The target is the phage tail tube protein GTA-gp10, or a domain of it: MVNRHRGEICAMLDGREWTLCLTLGALAELEASFGAEDLAVLLRRFSASPLSAGDIIKIVAAGLRGGGNEIAASEVAQMRTEGGVTGFARIVSELLSATFGESKSQLPAVNN

The starting binder is an antibody Fv: VH: QITLKESGPTLVKPTQTLTLTCTFSGFSLSTVGVSVSWIRQPPGKALEWLASIAWVDLKFYNPSLKSRLTVTKDTSKNQVVLTMTNMDPVDTATYYCARIYLVEPDYWGQGTLVTVSS VL: DIQMTQSPSSLSTSVGDRVTITCRASQDIGEYLAWYQQKPGKAPKLLIYDIYSGAVGVASRFSGSGSGTDFTFTISSLQPEDVATYFCQQFDSDPHTFGQGTKLEIK

The site comprises a loop, Ser49 to Ser52, its flanking helices, and a helical stretch from Val85 to Ser97. Target residues carry no prefix, while H: and L: mark the binder's heavy and light chains, each numbered sequentially. All structures and outcomes here are model predictions, not experimental results.

## Round 1: L:Tyr32→Asp

Predicted affinity following L:Tyr32→Asp decreases relative to the start, which remains the working design. This CDR-L1 tyrosine lies against Arg45 and Asp55 and hydrogen-bonds to both. The variant cannot be placed reliably, but losing the ring and bringing a negative charge near Asp55 are plausible costs.

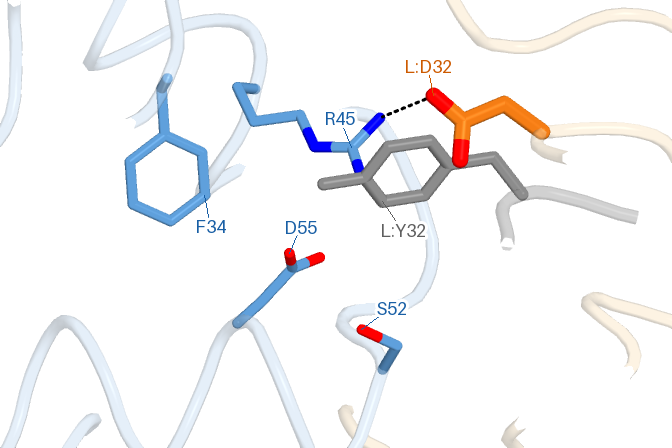
L:Tyr32→Asp near Arg45 and Asp55, with the old side chain gray, the new one orange and target residues blue. Throughout, dashed lines are the polar contacts of just the one model drawn; the text counts only contacts that most of the models share.

## Round 2: H:Ser35→Glu

For the H:Ser35→Glu variant, computed affinity declines. The CDR-H1 serine hydrogen-bonds to the backbone of Ser47. Glutamate, which gives no dependable pose, may be too long and too charged to sit so close to the target's main chain.

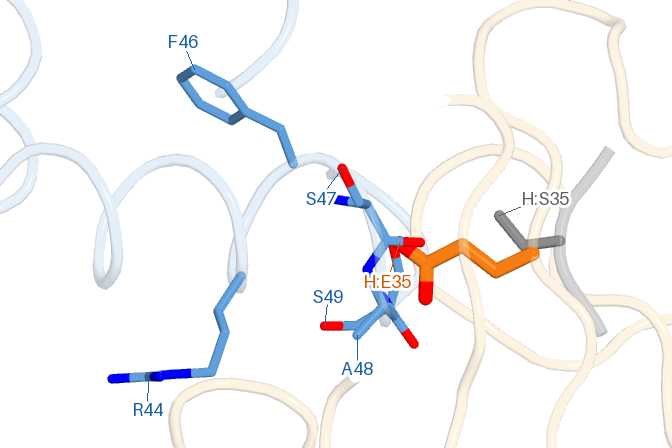
H:Ser35→Glu laid onto the earlier pose, near Ser47 and Ala48.

## Round 3: H:Asp106→Thr

When H:Asp106→Thr enters the working design, modelled binding is essentially unchanged, and the swap is set aside. The CDR-H3 aspartate has no steady partner, and threonine only grazes Pro50. Although L:His96 gains a contact with Ala48, the swapped position appears peripheral.

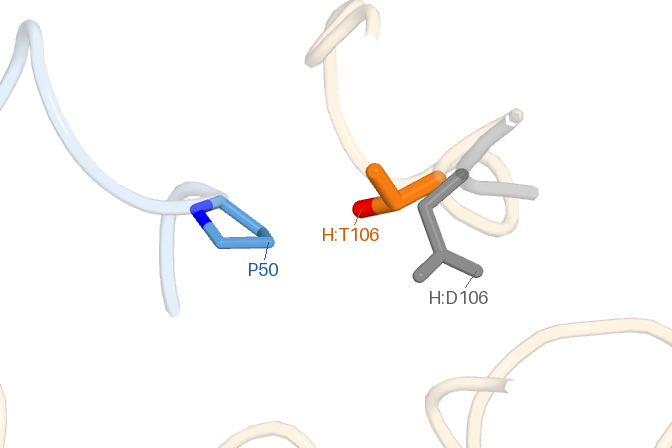
H:Asp106→Thr beside the target's Pro50.

## Round 4: H:Leu102→Ser

Predicted binding with H:Leu102→Ser holds. In CDR-H3, leucine rests on Leu51, Val92 and Ser93. Serine keeps only Leu51 but forms a backbone-to-backbone hydrogen bond with it, while H:Ile100 loses Pro50. The bond may offset the lost packing. The working design retains leucine.

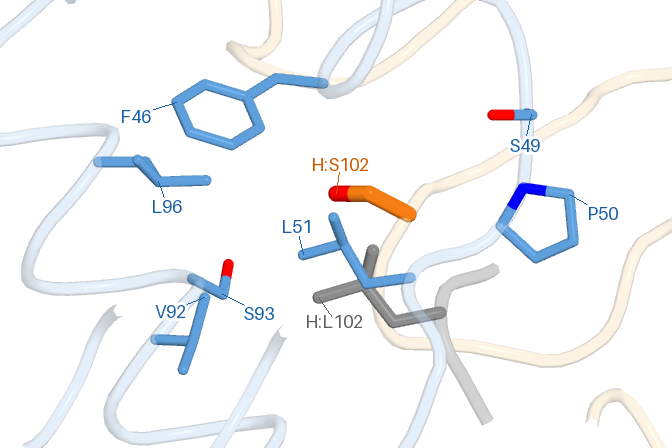
H:Leu102→Ser among Pro50, Leu51, Val92 and Ser93.

## Round 5: L:Asp94→Leu

Introducing L:Asp94→Leu greatly raises predicted affinity, and the swap joins the working design. The CDR-L3 aspartate forms a salt bridge with Arg44, whereas leucine merely brushes Ala48, Ser49 and Asn112.

The pose shifts, however. The backbones of H:Val32 and H:Tyr61 gain hydrogen bonds to Ser93 and Asn112 respectively, and H:Tyr101 meets Arg90. H:Ser35 loses its bond to Ser47, H:Leu58 leaves Leu43, and L:Tyr32 stops packing against Arg45. The benefit probably comes more from this reseating than from leucine's own contacts.

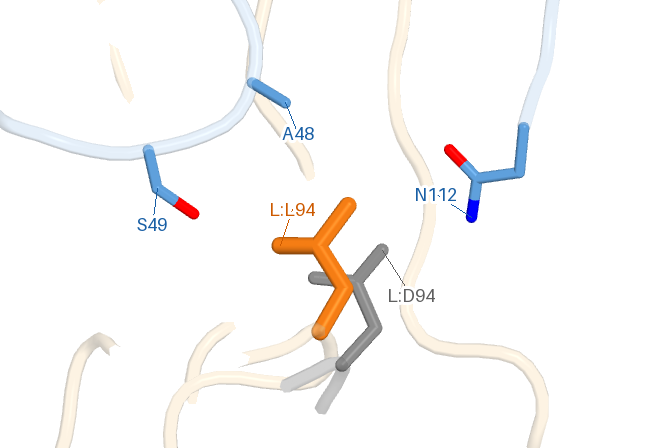
L:Asp94→Leu near Ala48, Ser49 and Asn112, with the old binder laid onto the new pose.

## Round 6: H:Val32→Ser

Against the working design, computed affinity following H:Val32→Ser decreases sharply. This CDR-H1 valine leans on Leu96 and Ser97 while its backbone bonds to Ser93. The variant's placement is uncertain, but a small polar side chain presumably covers Leu96 poorly.

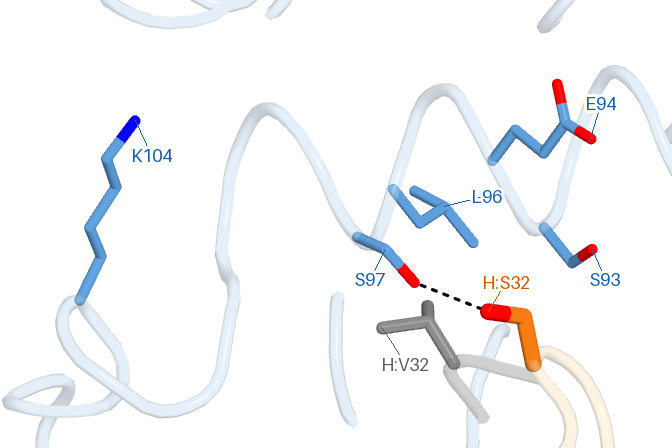
H:Val32→Ser facing Ser93, Leu96 and Ser97.

## Round 7: H:Phe60→Asn

For H:Phe60→Asn, predicted affinity declines steeply. The CDR-H2 ring spans Arg44, Ser47, Ala48 and Asn112, while asparagine only skims the last two. H:Leu58 also loses Ala109, and H:Tyr61 its bond to Asn112. The broad ring seems to support its neighbours' contacts as well as its own.

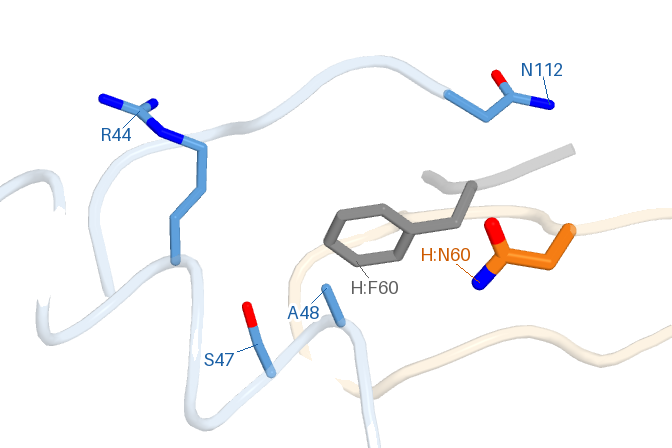
H:Phe60→Asn with Arg44, Ser47, Ala48 and Asn112.

## Round 8: H:Val56→Asn

When H:Val56→Asn is introduced, modelled binding improves, and the swap is carried forward. This CDR-H2 position trades packing against Leu107 for a hydrogen bond to Ser47. An amide can both donate and accept hydrogen bonds, which likely suits a serine partner.

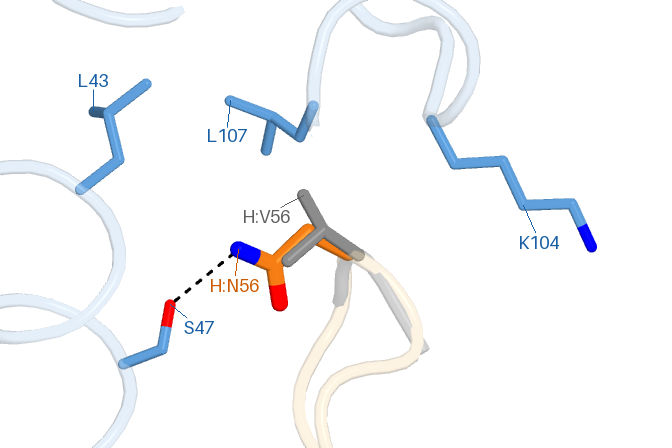
H:Val56→Asn with Ser47 and Leu107.

## Round 9: H:Phe60→Arg

Predicted binding with H:Phe60→Arg worsens greatly. The ring's contacts with Arg44, Ser47, Ala48 and Asn112 give way to an unresolved pose. Repulsion from Arg44 may contribute, but since neutral asparagine also fares badly, loss of the nonpolar ring is the simpler explanation.

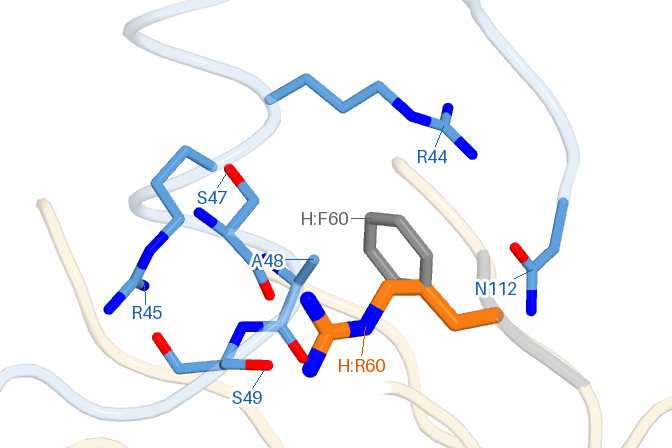
H:Phe60→Arg laid onto the earlier pose, near Arg44, Ser47 and Ala48.

## Round 10: H:Ala54→Tyr

Introducing H:Ala54→Tyr markedly lowers expected affinity. Both residues touch Ser47 from CDR-H2, but with tyrosine H:Trp55 loses Phe46, and H:Leu58 and H:Phe60 lose Arg44. New light-chain contacts with Arg45, Pro50 and Ser52 apparently cannot compensate. The added bulk probably props the loop away from the helix.

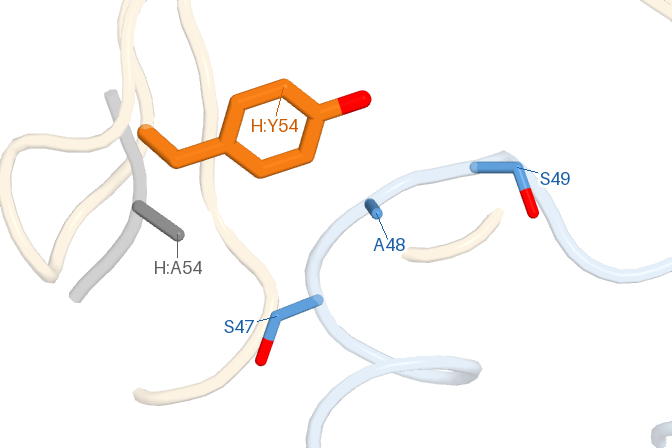
H:Ala54→Tyr beside Ser47, Ala48 and Ser49.

## Round 11: H:Val103→Thr

Computed affinity following H:Val103→Thr falls far below that of the working design. The CDR-H3 valine touches Val85. In a shifted pose, threonine instead meets Leu51 and Ser52, bonding backbone to backbone with Leu51. L:Glu31 escapes the like charge of Asp55 but loses its hold on Ser52. Even at similar size, added polarity here seems to favor a poorer seating.

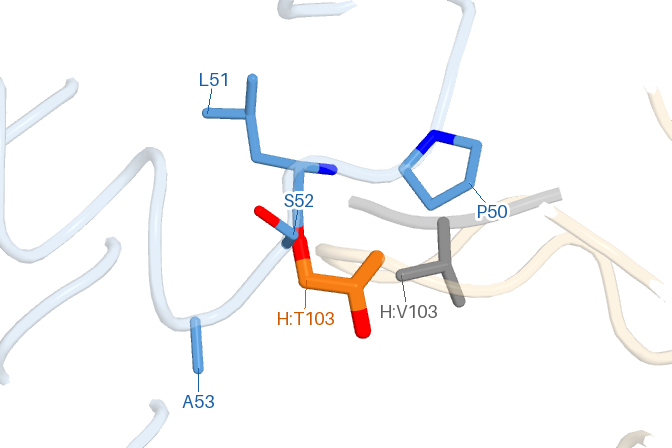
H:Val103→Thr near Leu51 and Ser52, with the old binder laid onto the new pose.

## Round 12: H:Tyr101→Gln

For H:Tyr101→Gln, modelled affinity declines sharply. The CDR-H3 tyrosine lies along Arg90 and Ser93 and hydrogen-bonds to the serine. Glutamine scarcely reaches Ala89, whose packing partner changes from H:Leu102 to H:Val103. A flexible amide appears unable to replace the flat ring and its hydroxyl.

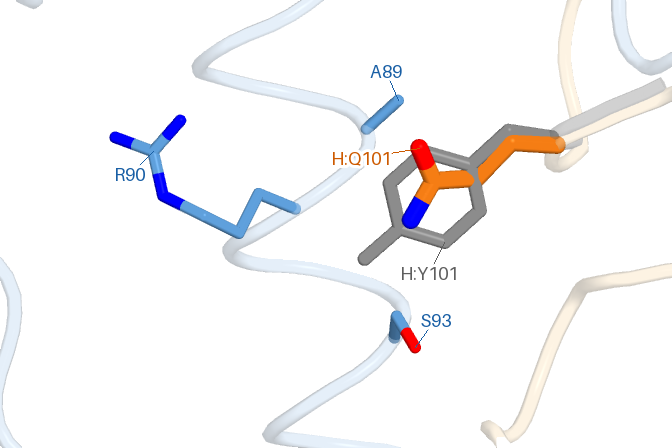
H:Tyr101→Gln facing Ala89, Arg90 and Ser93.

## Round 13: L:Glu31→Tyr/L:Tyr32→Leu

When L:Glu31→Tyr/L:Tyr32→Leu is introduced, predicted binding is greatly weakened. Both original residues touch Ser52; the glutamate hydrogen-bonds to it, and the tyrosine to Asp55. Losing these bonds may outweigh removing a negative charge near Asp55, but no trustworthy pose emerges and the two effects cannot be separated.

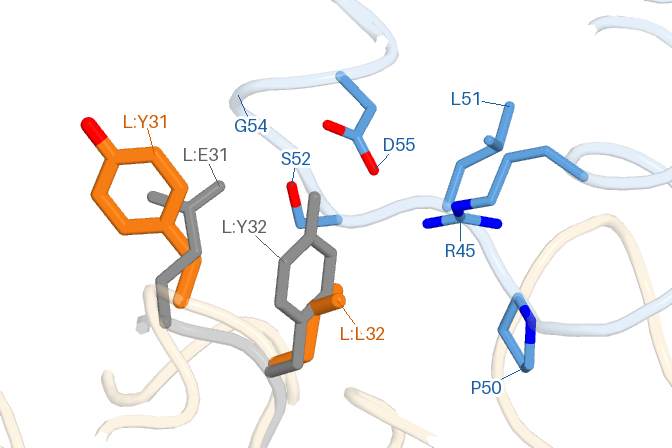
L:Glu31→Tyr/L:Tyr32→Leu laid onto the earlier pose, near Ser52 and Asp55.

## Round 14: H:Val32→Leu/L:Tyr32→Ser

Computed binding with H:Val32→Leu/L:Tyr32→Ser worsens severely. Beforehand, the valine fits against Leu96, Ser97 and Glu102, and the tyrosine against Ser52 and Asp55. The variant has no reliable placement. Leucine may crowd the helix, serine may fall short of Asp55, or both.

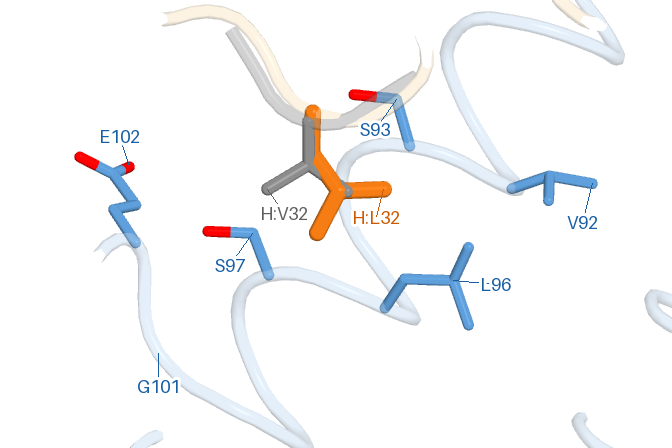
H:Val32→Leu laid onto the earlier pose, near Leu96, Ser97 and Glu102.

## Round 15: H:Glu104→Trp

Introducing H:Glu104→Trp keeps predicted affinity about level, and glutamate stays. This CDR-H3 position exchanges contact with Pro50 for contact with Val85. The even trade suggests that neither the charge nor the larger ring is decisive.

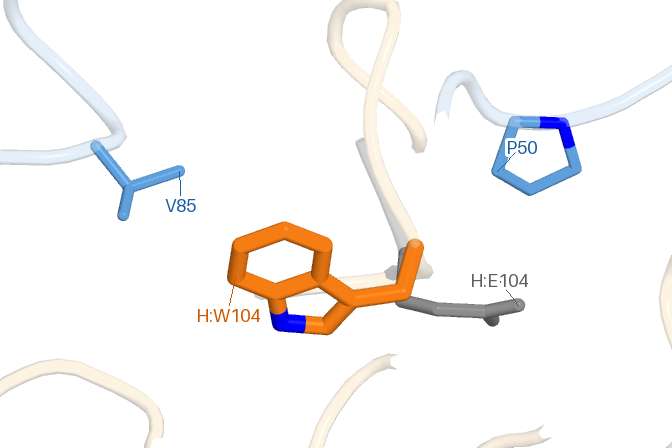
H:Glu104→Trp with Pro50 and Val85.

## Round 16: L:Asp50→Ser

Modelled affinity following L:Asp50→Ser is maintained, and the working design is unaltered. Both CDR-L2 residues hydrogen-bond to the backbone of Ala53. Serine also nestles against that alanine, while H:Val103 loses Val85. The hydrogen bond seems to matter more than the charge.

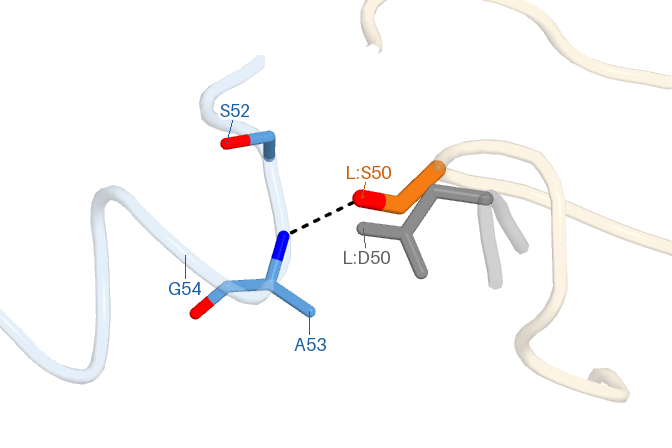
L:Asp50→Ser beside Ser52, Ala53 and Gly54.

## Round 17: H:Lys59→Ser/H:Asp106→Thr

For H:Lys59→Ser/H:Asp106→Thr, predicted affinity improves, and both swaps are kept. The CDR-H2 lysine only grazes Val110 and Asn112, and neither new residue has a steady partner, so contacts do not explain the gain. H:Asp106→Thr alone is neutral in round 3, which hints at H:Lys59→Ser, but that comparison uses a different background.

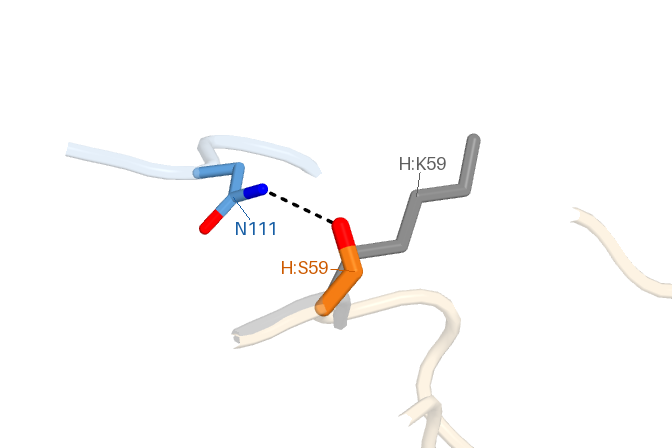
H:Lys59→Ser near the target's Asn111.

## Round 18: H:Trp55→Tyr

When H:Trp55→Tyr is introduced, computed binding is weakened, so tryptophan remains. Its indole, in CDR-H2, presses on Phe46 and Ser47, whereas tyrosine makes only glancing contact with Leu43 and Ser47. The smaller ring probably cannot reach Phe46.

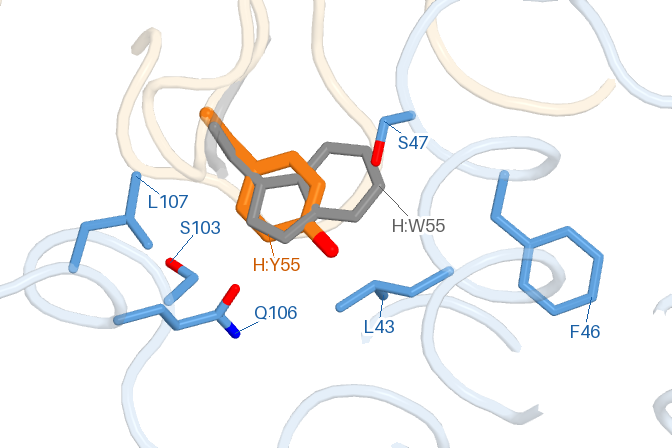
H:Trp55→Tyr with Leu43, Phe46 and Ser47.

## The resulting design

The best design of the series carries H:Val56→Asn/H:Lys59→Ser/H:Asp106→Thr/L:Asp94→Leu. It has a confidently modelled interface and is predicted to bind far better than the start.

Its sequence is: VH: QITLKESGPTLVKPTQTLTLTCTFSGFSLSTVGVSVSWIRQPPGKALEWLASIAWNDLSFYNPSLKSRLTVTKDTSKNQVVLTMTNMDPVDTATYYCARIYLVEPTYWGQGTLVTVSS VL: DIQMTQSPSSLSTSVGDRVTITCRASQDIGEYLAWYQQKPGKAPKLLIYDIYSGAVGVASRFSGSGSGTDFTFTISSLQPEDVATYFCQQFDSLPHTFGQGTKLEIK

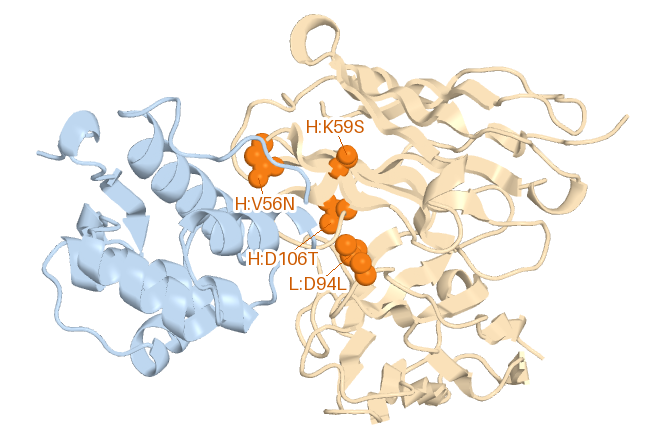
The whole complex, target pale blue and binder pale orange, with side chains that differ from the start as orange spheres.

The predictions favor aromatic side chains across the site: H:Trp55 on Phe46, H:Phe60 over Arg44, Ser47 and Ala48, H:Tyr101 along Arg90 and Ser93, and L:Tyr32 bonded to Asp55. Beside Ser47 they prefer a small residue at H:54 and a hydrogen-bonding amide at H:56. Valine is favored at H:32 and H:103, and leucine over aspartate at L:94, even at the cost of a salt bridge. H:Ser59 and H:Thr106 are favored as a pair, while H:102, H:104 and L:50 tolerate the alternatives tried.

The predictions argue against bulk at H:54, glutamate at H:35, polar replacements for those two valines, and giving up any of the four aromatic contacts.